Client: My target is a YCII-related domain-containing protein from Pseudomonadota, possibly just one domain of it: MNDYIILMLNDAPGGGDWDCYIAGLRQTGHFDGGSSIGDGVRLRKGDADQPAGLAVTGFLHVRAASIDDAKRYLAGNPDYEAGGSVEIRELPRG

My starting nanobody, numbered sequentially rather than by an antibody scheme, is: QVQLQESGGGLVQAGGSLRLSCAASGSISRFNRVGWYRQAPGKQREFVAISRRSITIYAGSVKGRFTISRDNAKNTVYLQMNSLEPEDTAVYYCNVERNFSSYWGQGTQVTVSA

Folding the sequences together gives this model.
């Protein structure tokens, strides 16, 4: 089993049933948590602070056999099902 | 548990304006998405306007006529509706989302007469 992060991007209209979707993920036994991603700050040594980028609105950490297997977690995802973009990326193990 | 209460609906003639308010029982600054949805009789609920931090998305049928805003100090989300048309007649619902939890208000009726 490998670790993957699912990133919801900032283009979904919303209004879906997140409670139902998250409950389904928990029942798989392969969901390790997630959160909405809010406002923040971008920092660079020697520069003035800037607002954080707005590309992502939330993440989900899942385990799967491969990136192709991880795609099954998009079924019922409220952002994805509403036509929003999601990314799945591997979290390398140390 | 967050509770939402919409207000400001009513009867208005075509071409008129209304401002809807949605008062939240908790801080709305903690929600990553706030929005307005509507449902006309016999139709499915559809999105109207969504606000996410600095990005705003409008349904095509309301773009240029409706404006979503929020006042974090008052924990209130607003929908300014201008140039109203009979087709805008619906129950309007407020929705907020955080940490994959979604909260809905009870709705406020907007009726636009010809």
């Amino acid at each position: 089993m490998n670790d993957y992060i699912i990133l919801m991007l900032n283009d979904a209209p919303g209004g879906g049933d997140w409670d139902c979707y998250i409950a389904g993920l928990r029942q798989t036994g392969h969901f390790d948590g997630g959160s909405s991603i809010g406002d923040g700050v971008r920092l660079r040594k020697g520069d003035a602070d800037q607002p954080a980028g707005l590309a992502v609105t939330g993440f989900l950490h899942v385990r799967a056999a491969s990136i192709d297997d991880a795609k099954r977690y998009l079924a019922g995802n409220p952002d994805y099902e509403a036509g929003g973009s999601v990314e799945i990326r591997e979290l390398p193990r140390g | 548990q967050v509770q939402l209460q919409e207000s400001g609906g009513g009867l208005v003639q075509a071409g008129g304006s209304l401002r809807l308010s949605c008062a939240a029982s908790g801080s709305i600054s903690r929600f990553n998405r706030v929005g307005w949805y509507r449902q006309a009789p016999g139709k499915q609920r559809e999105f109207v306007a969504i606000s996410r931090r600095s990005i705003t998305i409008y349904a095509g049928s309301v773009k240029g006529r409706f404006t979503i805003s929020r006042d974090n100090a008052k924990n209130t989300v607003y929908l300014q509706m201008n140039s109203l048309e009979p087709e805008d007649t619906a129950v309007y619902y407020c929705n907020v989302e955080r940490n994959f939890s979604s909260y809905w208000g009870q709705g406020t009726q907007v009726t636009v007469s010809a």

Which site are we considering?

Consultant: Target loop N10 to G16, helix residues W18, D19, I22 and D79, and strands and loops covering M8, G34 to D39 and parts of L54 to L60. Every structure and binding change here is a computer prediction, with no laboratory measurement. The starting nanobody has no reliable placement.

Client: What about S101R in its CDR3?

Consultant: With no settled pose, the serine has no known partners. The mutation is predicted to strengthen binding, giving us the running best. Arginine grazes target W18 and D19, and may suit the acidic surroundings.

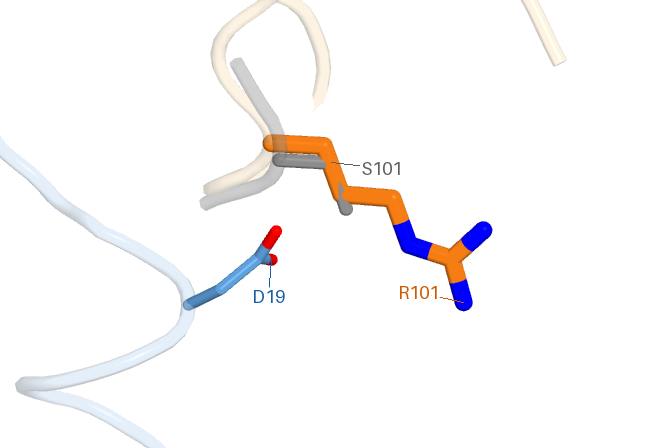
S101R near target D19, with the old side chain gray, the new one orange and target residues blue. Dashes in these pictures mark polar contacts in a single prediction; some don't hold up in repeat predictions, and the text doesn't count them.

Client: And R33Y in CDR1?

Consultant: R33 rests against target G14. Tyrosine is predicted to weaken binding greatly, leaving no dependable pose. The positive charge may matter here.

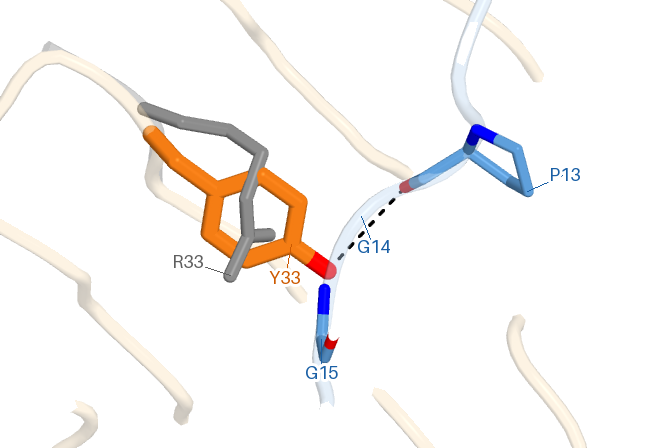
R33Y beside target P13, G14 and G15.

Client: How does R53L+I57R in CDR2 fare?

Consultant: R53 forms a salt bridge with target D39, while I57 has no consistent partner. The pair is predicted to stabilize the complex and is kept. L53 lies against target G38, D39 and T57, and R57 reaches target D11. Broader packing may help, but this candidate cannot apportion the credit.

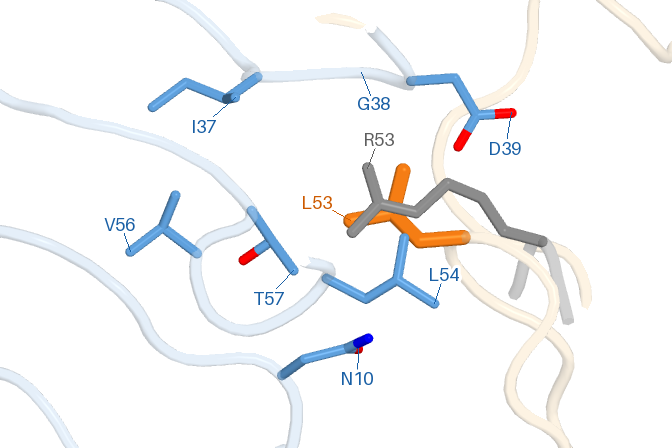
R53L near target G38, D39 and T57.

Client: Suppose we make N99D+F100V in CDR3?

Consultant: N99 hydrogen-bonds to target S35 and S36. F100 nestles among target M8, W18, I22, G34, S35 and L60. A large predicted weakening of binding follows, with no trustworthy pose. Valine may be too small for that largely hydrophobic pocket, though either mutation could contribute.

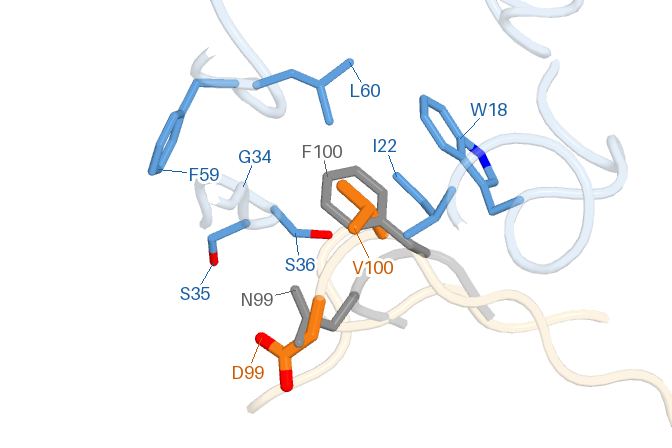
N99D+F100V near target W18, I22, S35 and S36.

Client: What happens with L53F+R101Y?

Consultant: L53 touches target G38, D39 and T57, and R101 now pairs with target D19. Together they are predicted to destabilize the complex. F53 trades target T57 for L54, and Y101 meets D19 without a salt bridge. Either the bulk or the lost charge could be responsible.

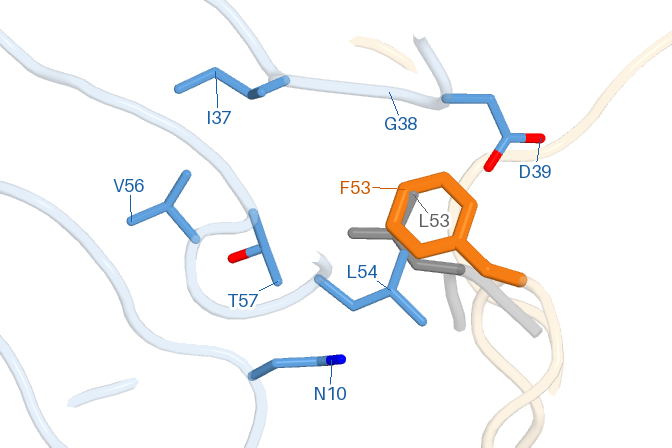
L53F near target G38, D39, L54 and T57.

Client: And N32D in CDR1?

Consultant: N32 leans on target S36. Aspartate is predicted to strengthen binding, so it joins the running best. It hydrogen-bonds to that serine, plausibly because carboxylates are good acceptors. Binder R33 also replaces binder R52 as the salt-bridge partner of target D79.

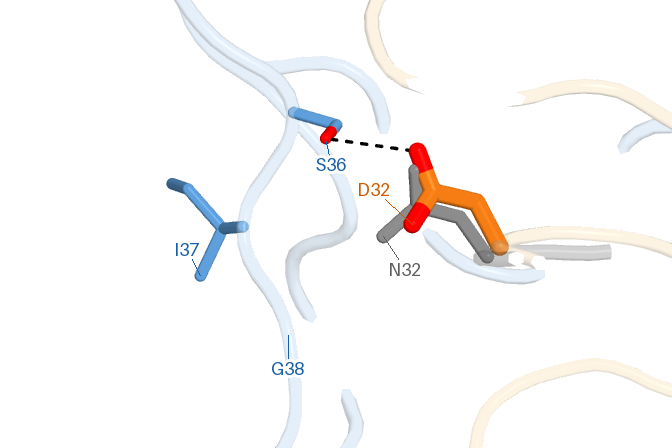
N32D beside target S36, I37 and G38.

Client: What does reverting with L53R do?

Consultant: Leucine currently covers target G38, D39 and L54. The reversal is predicted to weaken binding. Arginine regains the D39 salt bridge and bonds to the G38 backbone, but binder E97 loses its hydrogen bond to target W18. Added polar contacts need not improve the whole fit.

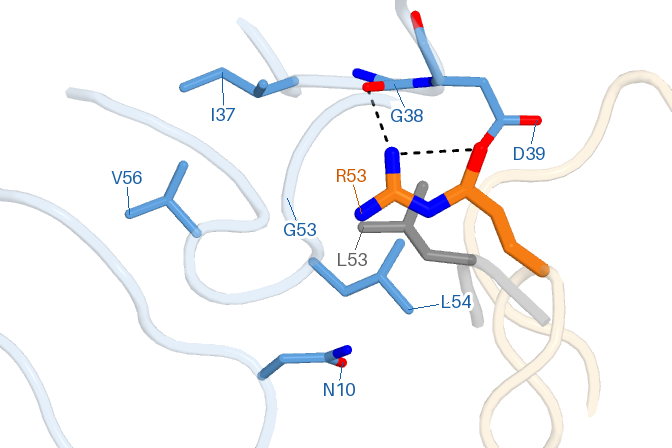
L53R near target G38, D39 and L54.

Client: What about E97H in CDR3?

Consultant: E97 hydrogen-bonds to target W18 and the G15 backbone, while sitting near the like-charged target D79. This candidate is predicted to destabilize the complex severely. Histidine still touches W18 but makes neither bond, and framework Y37 and W104 lose contacts with the target loop. Those bonds seem to outweigh any repulsion.

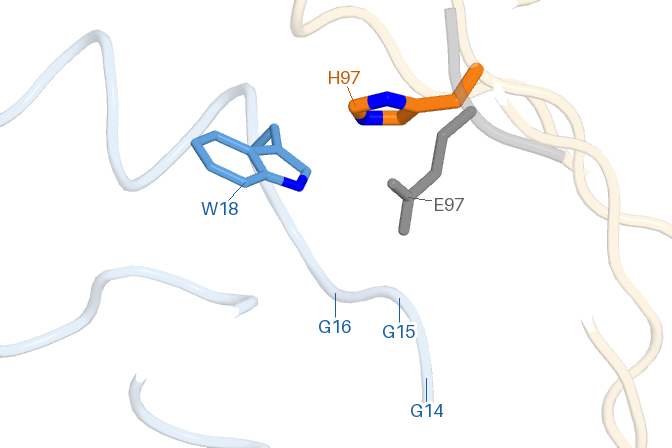
E97H beside target G15, G16 and W18.

Client: And N99D alone?

Consultant: N99 bonds to target S35 and the S36 backbone. Binding is predicted to weaken. Aspartate keeps only the S36 bond, perhaps because its side chain cannot donate hydrogen bonds as an amide can.

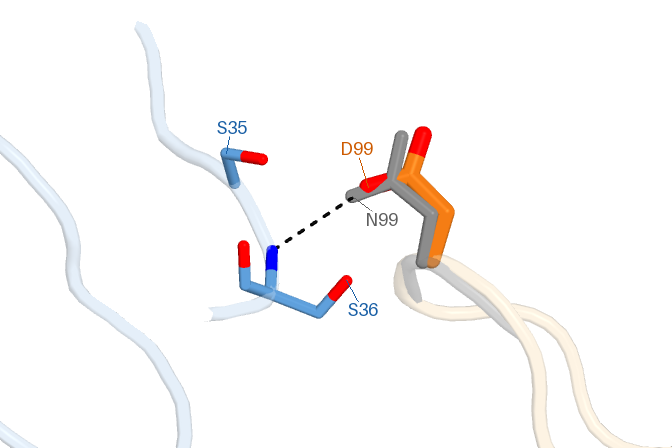
N99D beside target S35 and S36.

Client: How about L53I?

Consultant: Leucine sits against target G38, D39 and L54. Its isomer is predicted to destabilize the complex. Isoleucine touches the same residues, so the contacts offer no explanation.

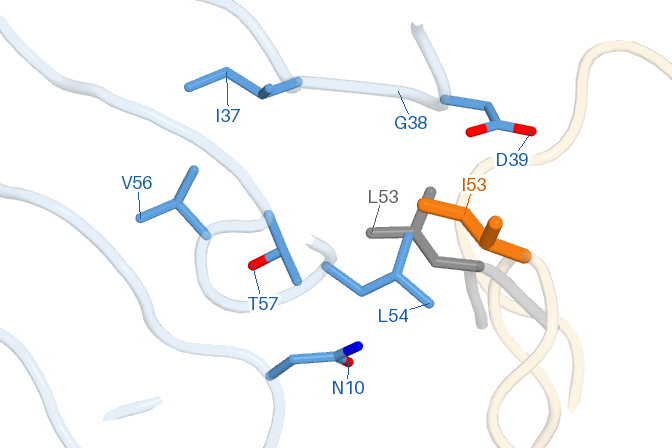
L53I near target G38, D39 and L54.

Client: What comes of R57S+F100S?

Consultant: R57 touches target D11, and F100 fills the pocket by target W18, I22 and L60. The serines are predicted to weaken binding drastically, and the pose becomes uncertain. An emptied pocket is a plausible cause, though losing the arginine may contribute.

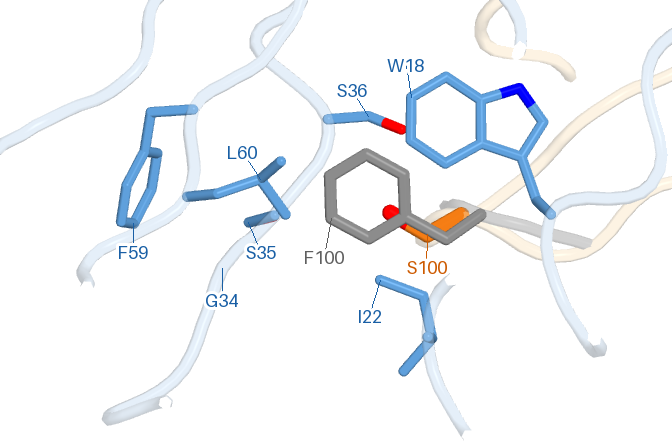
F100S near target W18, I22 and L60.

Client: And L53P?

Consultant: Again, leucine spans target G38, D39 and L54. Proline is predicted to destabilize the complex sharply. It keeps only D39, and binder I55 loses target L54, suggesting that the rigid ring reshapes CDR2.

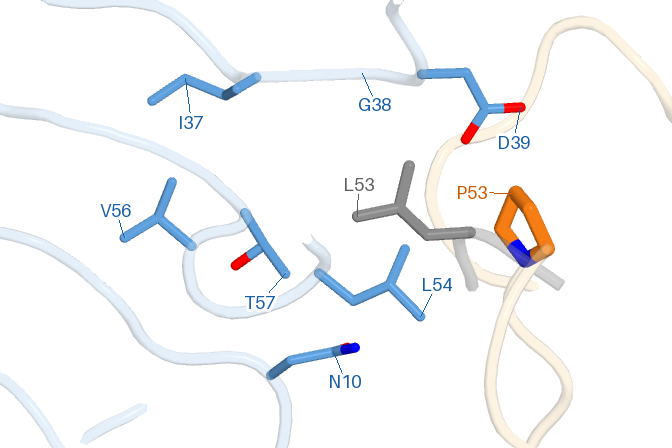
L53P near target G38, D39 and L54.

Client: What about I50V+R52Q in CDR2?

Consultant: I50 touches target P13, while R52 lies along target T57 and bonds to its backbone. This combination is predicted to strengthen binding and becomes the running best. V50 keeps P13, and Q52 stays against T57 while its own backbone bonds to target N10. Smaller side chains may let CDR2 settle better, but neither mutation is tested alone.

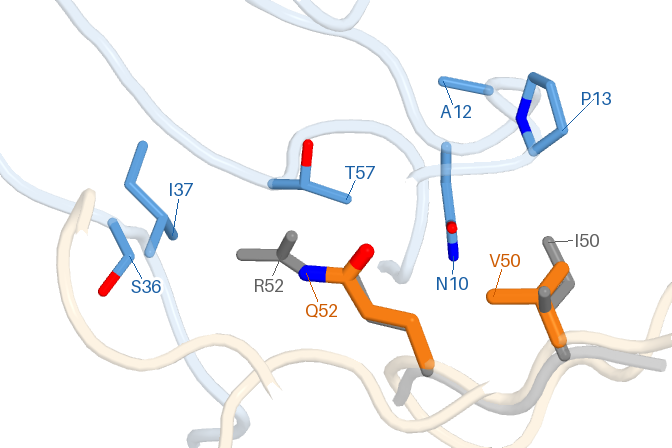
I50V+R52Q near target N10, P13 and T57.

Client: How does L53Y compare?

Consultant: Leucine still contacts target G38, D39 and L54. With tyrosine, binding is predicted to weaken. It gains a bond to the target I37 backbone but loses L54, so the ring may fit this surface less well.

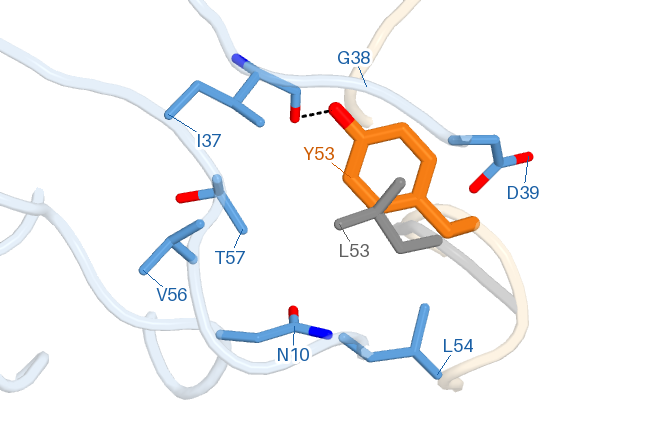
L53Y near target I37, G38, D39 and L54.

Client: And Q52N+L53I?

Consultant: Q52 engages target N10 and T57, and L53 has the same partners as before. The complex is predicted to be greatly destabilized. I53 retains those partners, while N52 bonds to N10 but loses T57. L53I alone costs less in an earlier design, so the shorter amide probably adds to the damage.

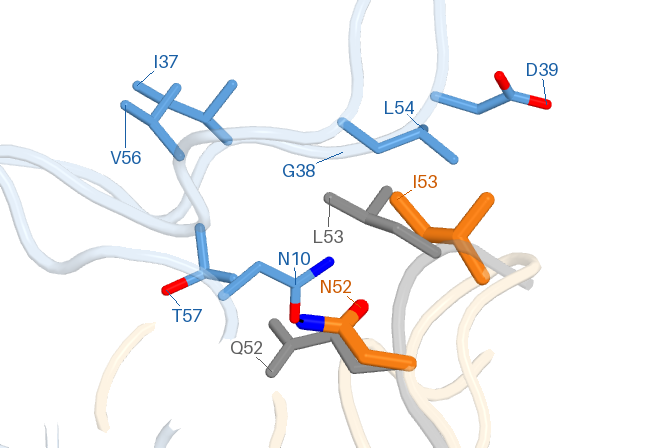
Q52N+L53I near target N10, L54 and T57.

Client: What does R33E do?

Consultant: R33 touches target G14 and pairs with target D79. Reversing its charge is predicted to weaken binding severely, with no convincing pose left. Glutamate would probably repel D79, and tyrosine's earlier result also fits a need for positive charge.

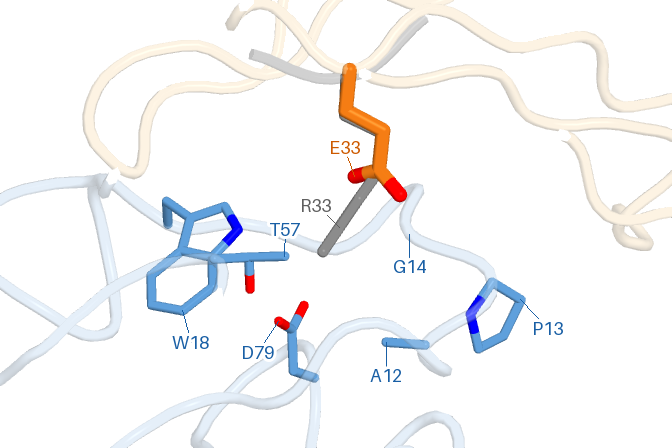
R33E laid onto the earlier design's pose, near target G14 and D79.

Client: What about R57S+F100I?

Consultant: R57 meets target D11, and F100 occupies its pocket. This pair is predicted to destabilize the complex substantially. S57 finds no lasting partner, and I100 keeps target W18, I22, G34 and S35 but misses M8 and L60. Hydrophobicity without reach may be insufficient, although the two effects are not separated.

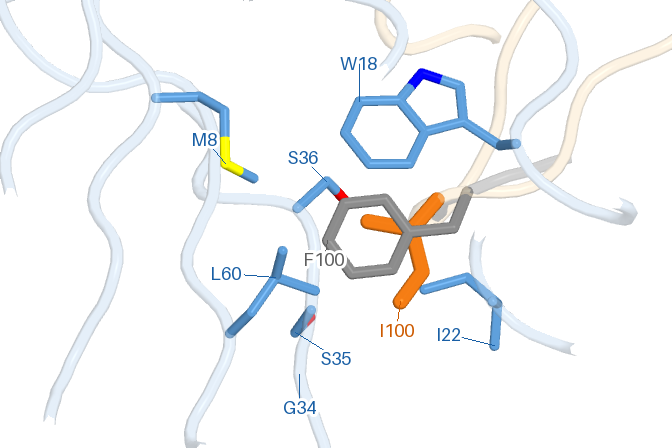
F100I near target M8, W18, I22 and L60.

Client: And F100Y?

Consultant: Phenylalanine reaches across the pocket, including target M8 and L60. Tyrosine is predicted to leave binding about unchanged, so F100 stays. It preserves the packing and adds bonds to the target S35 and F59 backbones, which may merely repay the cost of burying a hydroxyl.

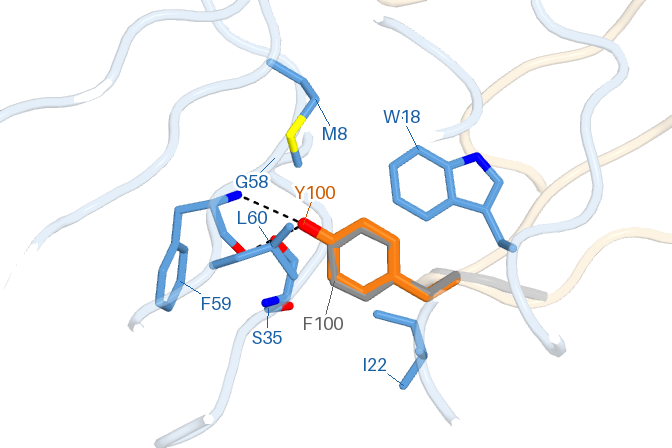
F100Y near target M8, S35, F59 and L60.

Client: Which design is best overall?

Consultant: The one carrying N32D+I50V+R52Q+R53L+I57R+S101R. It has a confidently modelled interface and is predicted to bind far more strongly than the start: QVQLQESGGGLVQAGGSLRLSCAASGSISRFDRVGWYRQAPGKQREFVAVSQLSITRYAGSVKGRFTISRDNAKNTVYLQMNSLEPEDTAVYYCNVERNFRSYWGQGTQVTVSA

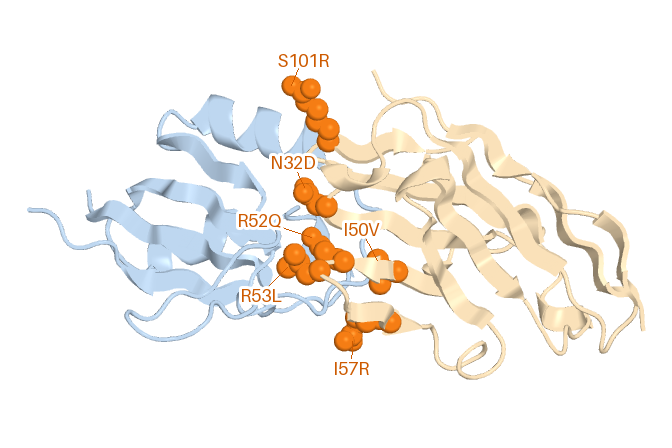
The final complex, with target pale blue, binder pale orange and side chains differing from the start as orange spheres.

Client: So what does this target want from a binder?

Consultant: In CDR3, the predictions favor an aromatic ring at 100 for the pocket around target W18, I22 and L60, glutamate at 97 for target G15 and W18, and asparagine at 99 for target S35 and S36. Arginine is favored at 101, though it has no steady contact in the final model. In CDR1, they favor aspartate at 32 for target S36 and arginine at 33 for target D79.

In CDR2, they favor leucine at 53 against target G38, D39 and L54. Valine at 50, glutamine at 52 and arginine at 57 are supported only in combinations. Framework Y37, F47 and W104 cradle target P13 to G15 but are untested.

The predictions argue against losing the positive charge at 33, histidine at 97, aspartate at 99 and replacing leucine at 53, especially with proline. They also disfavor the paired mutations that shorten Q52 or remove the ring at 100.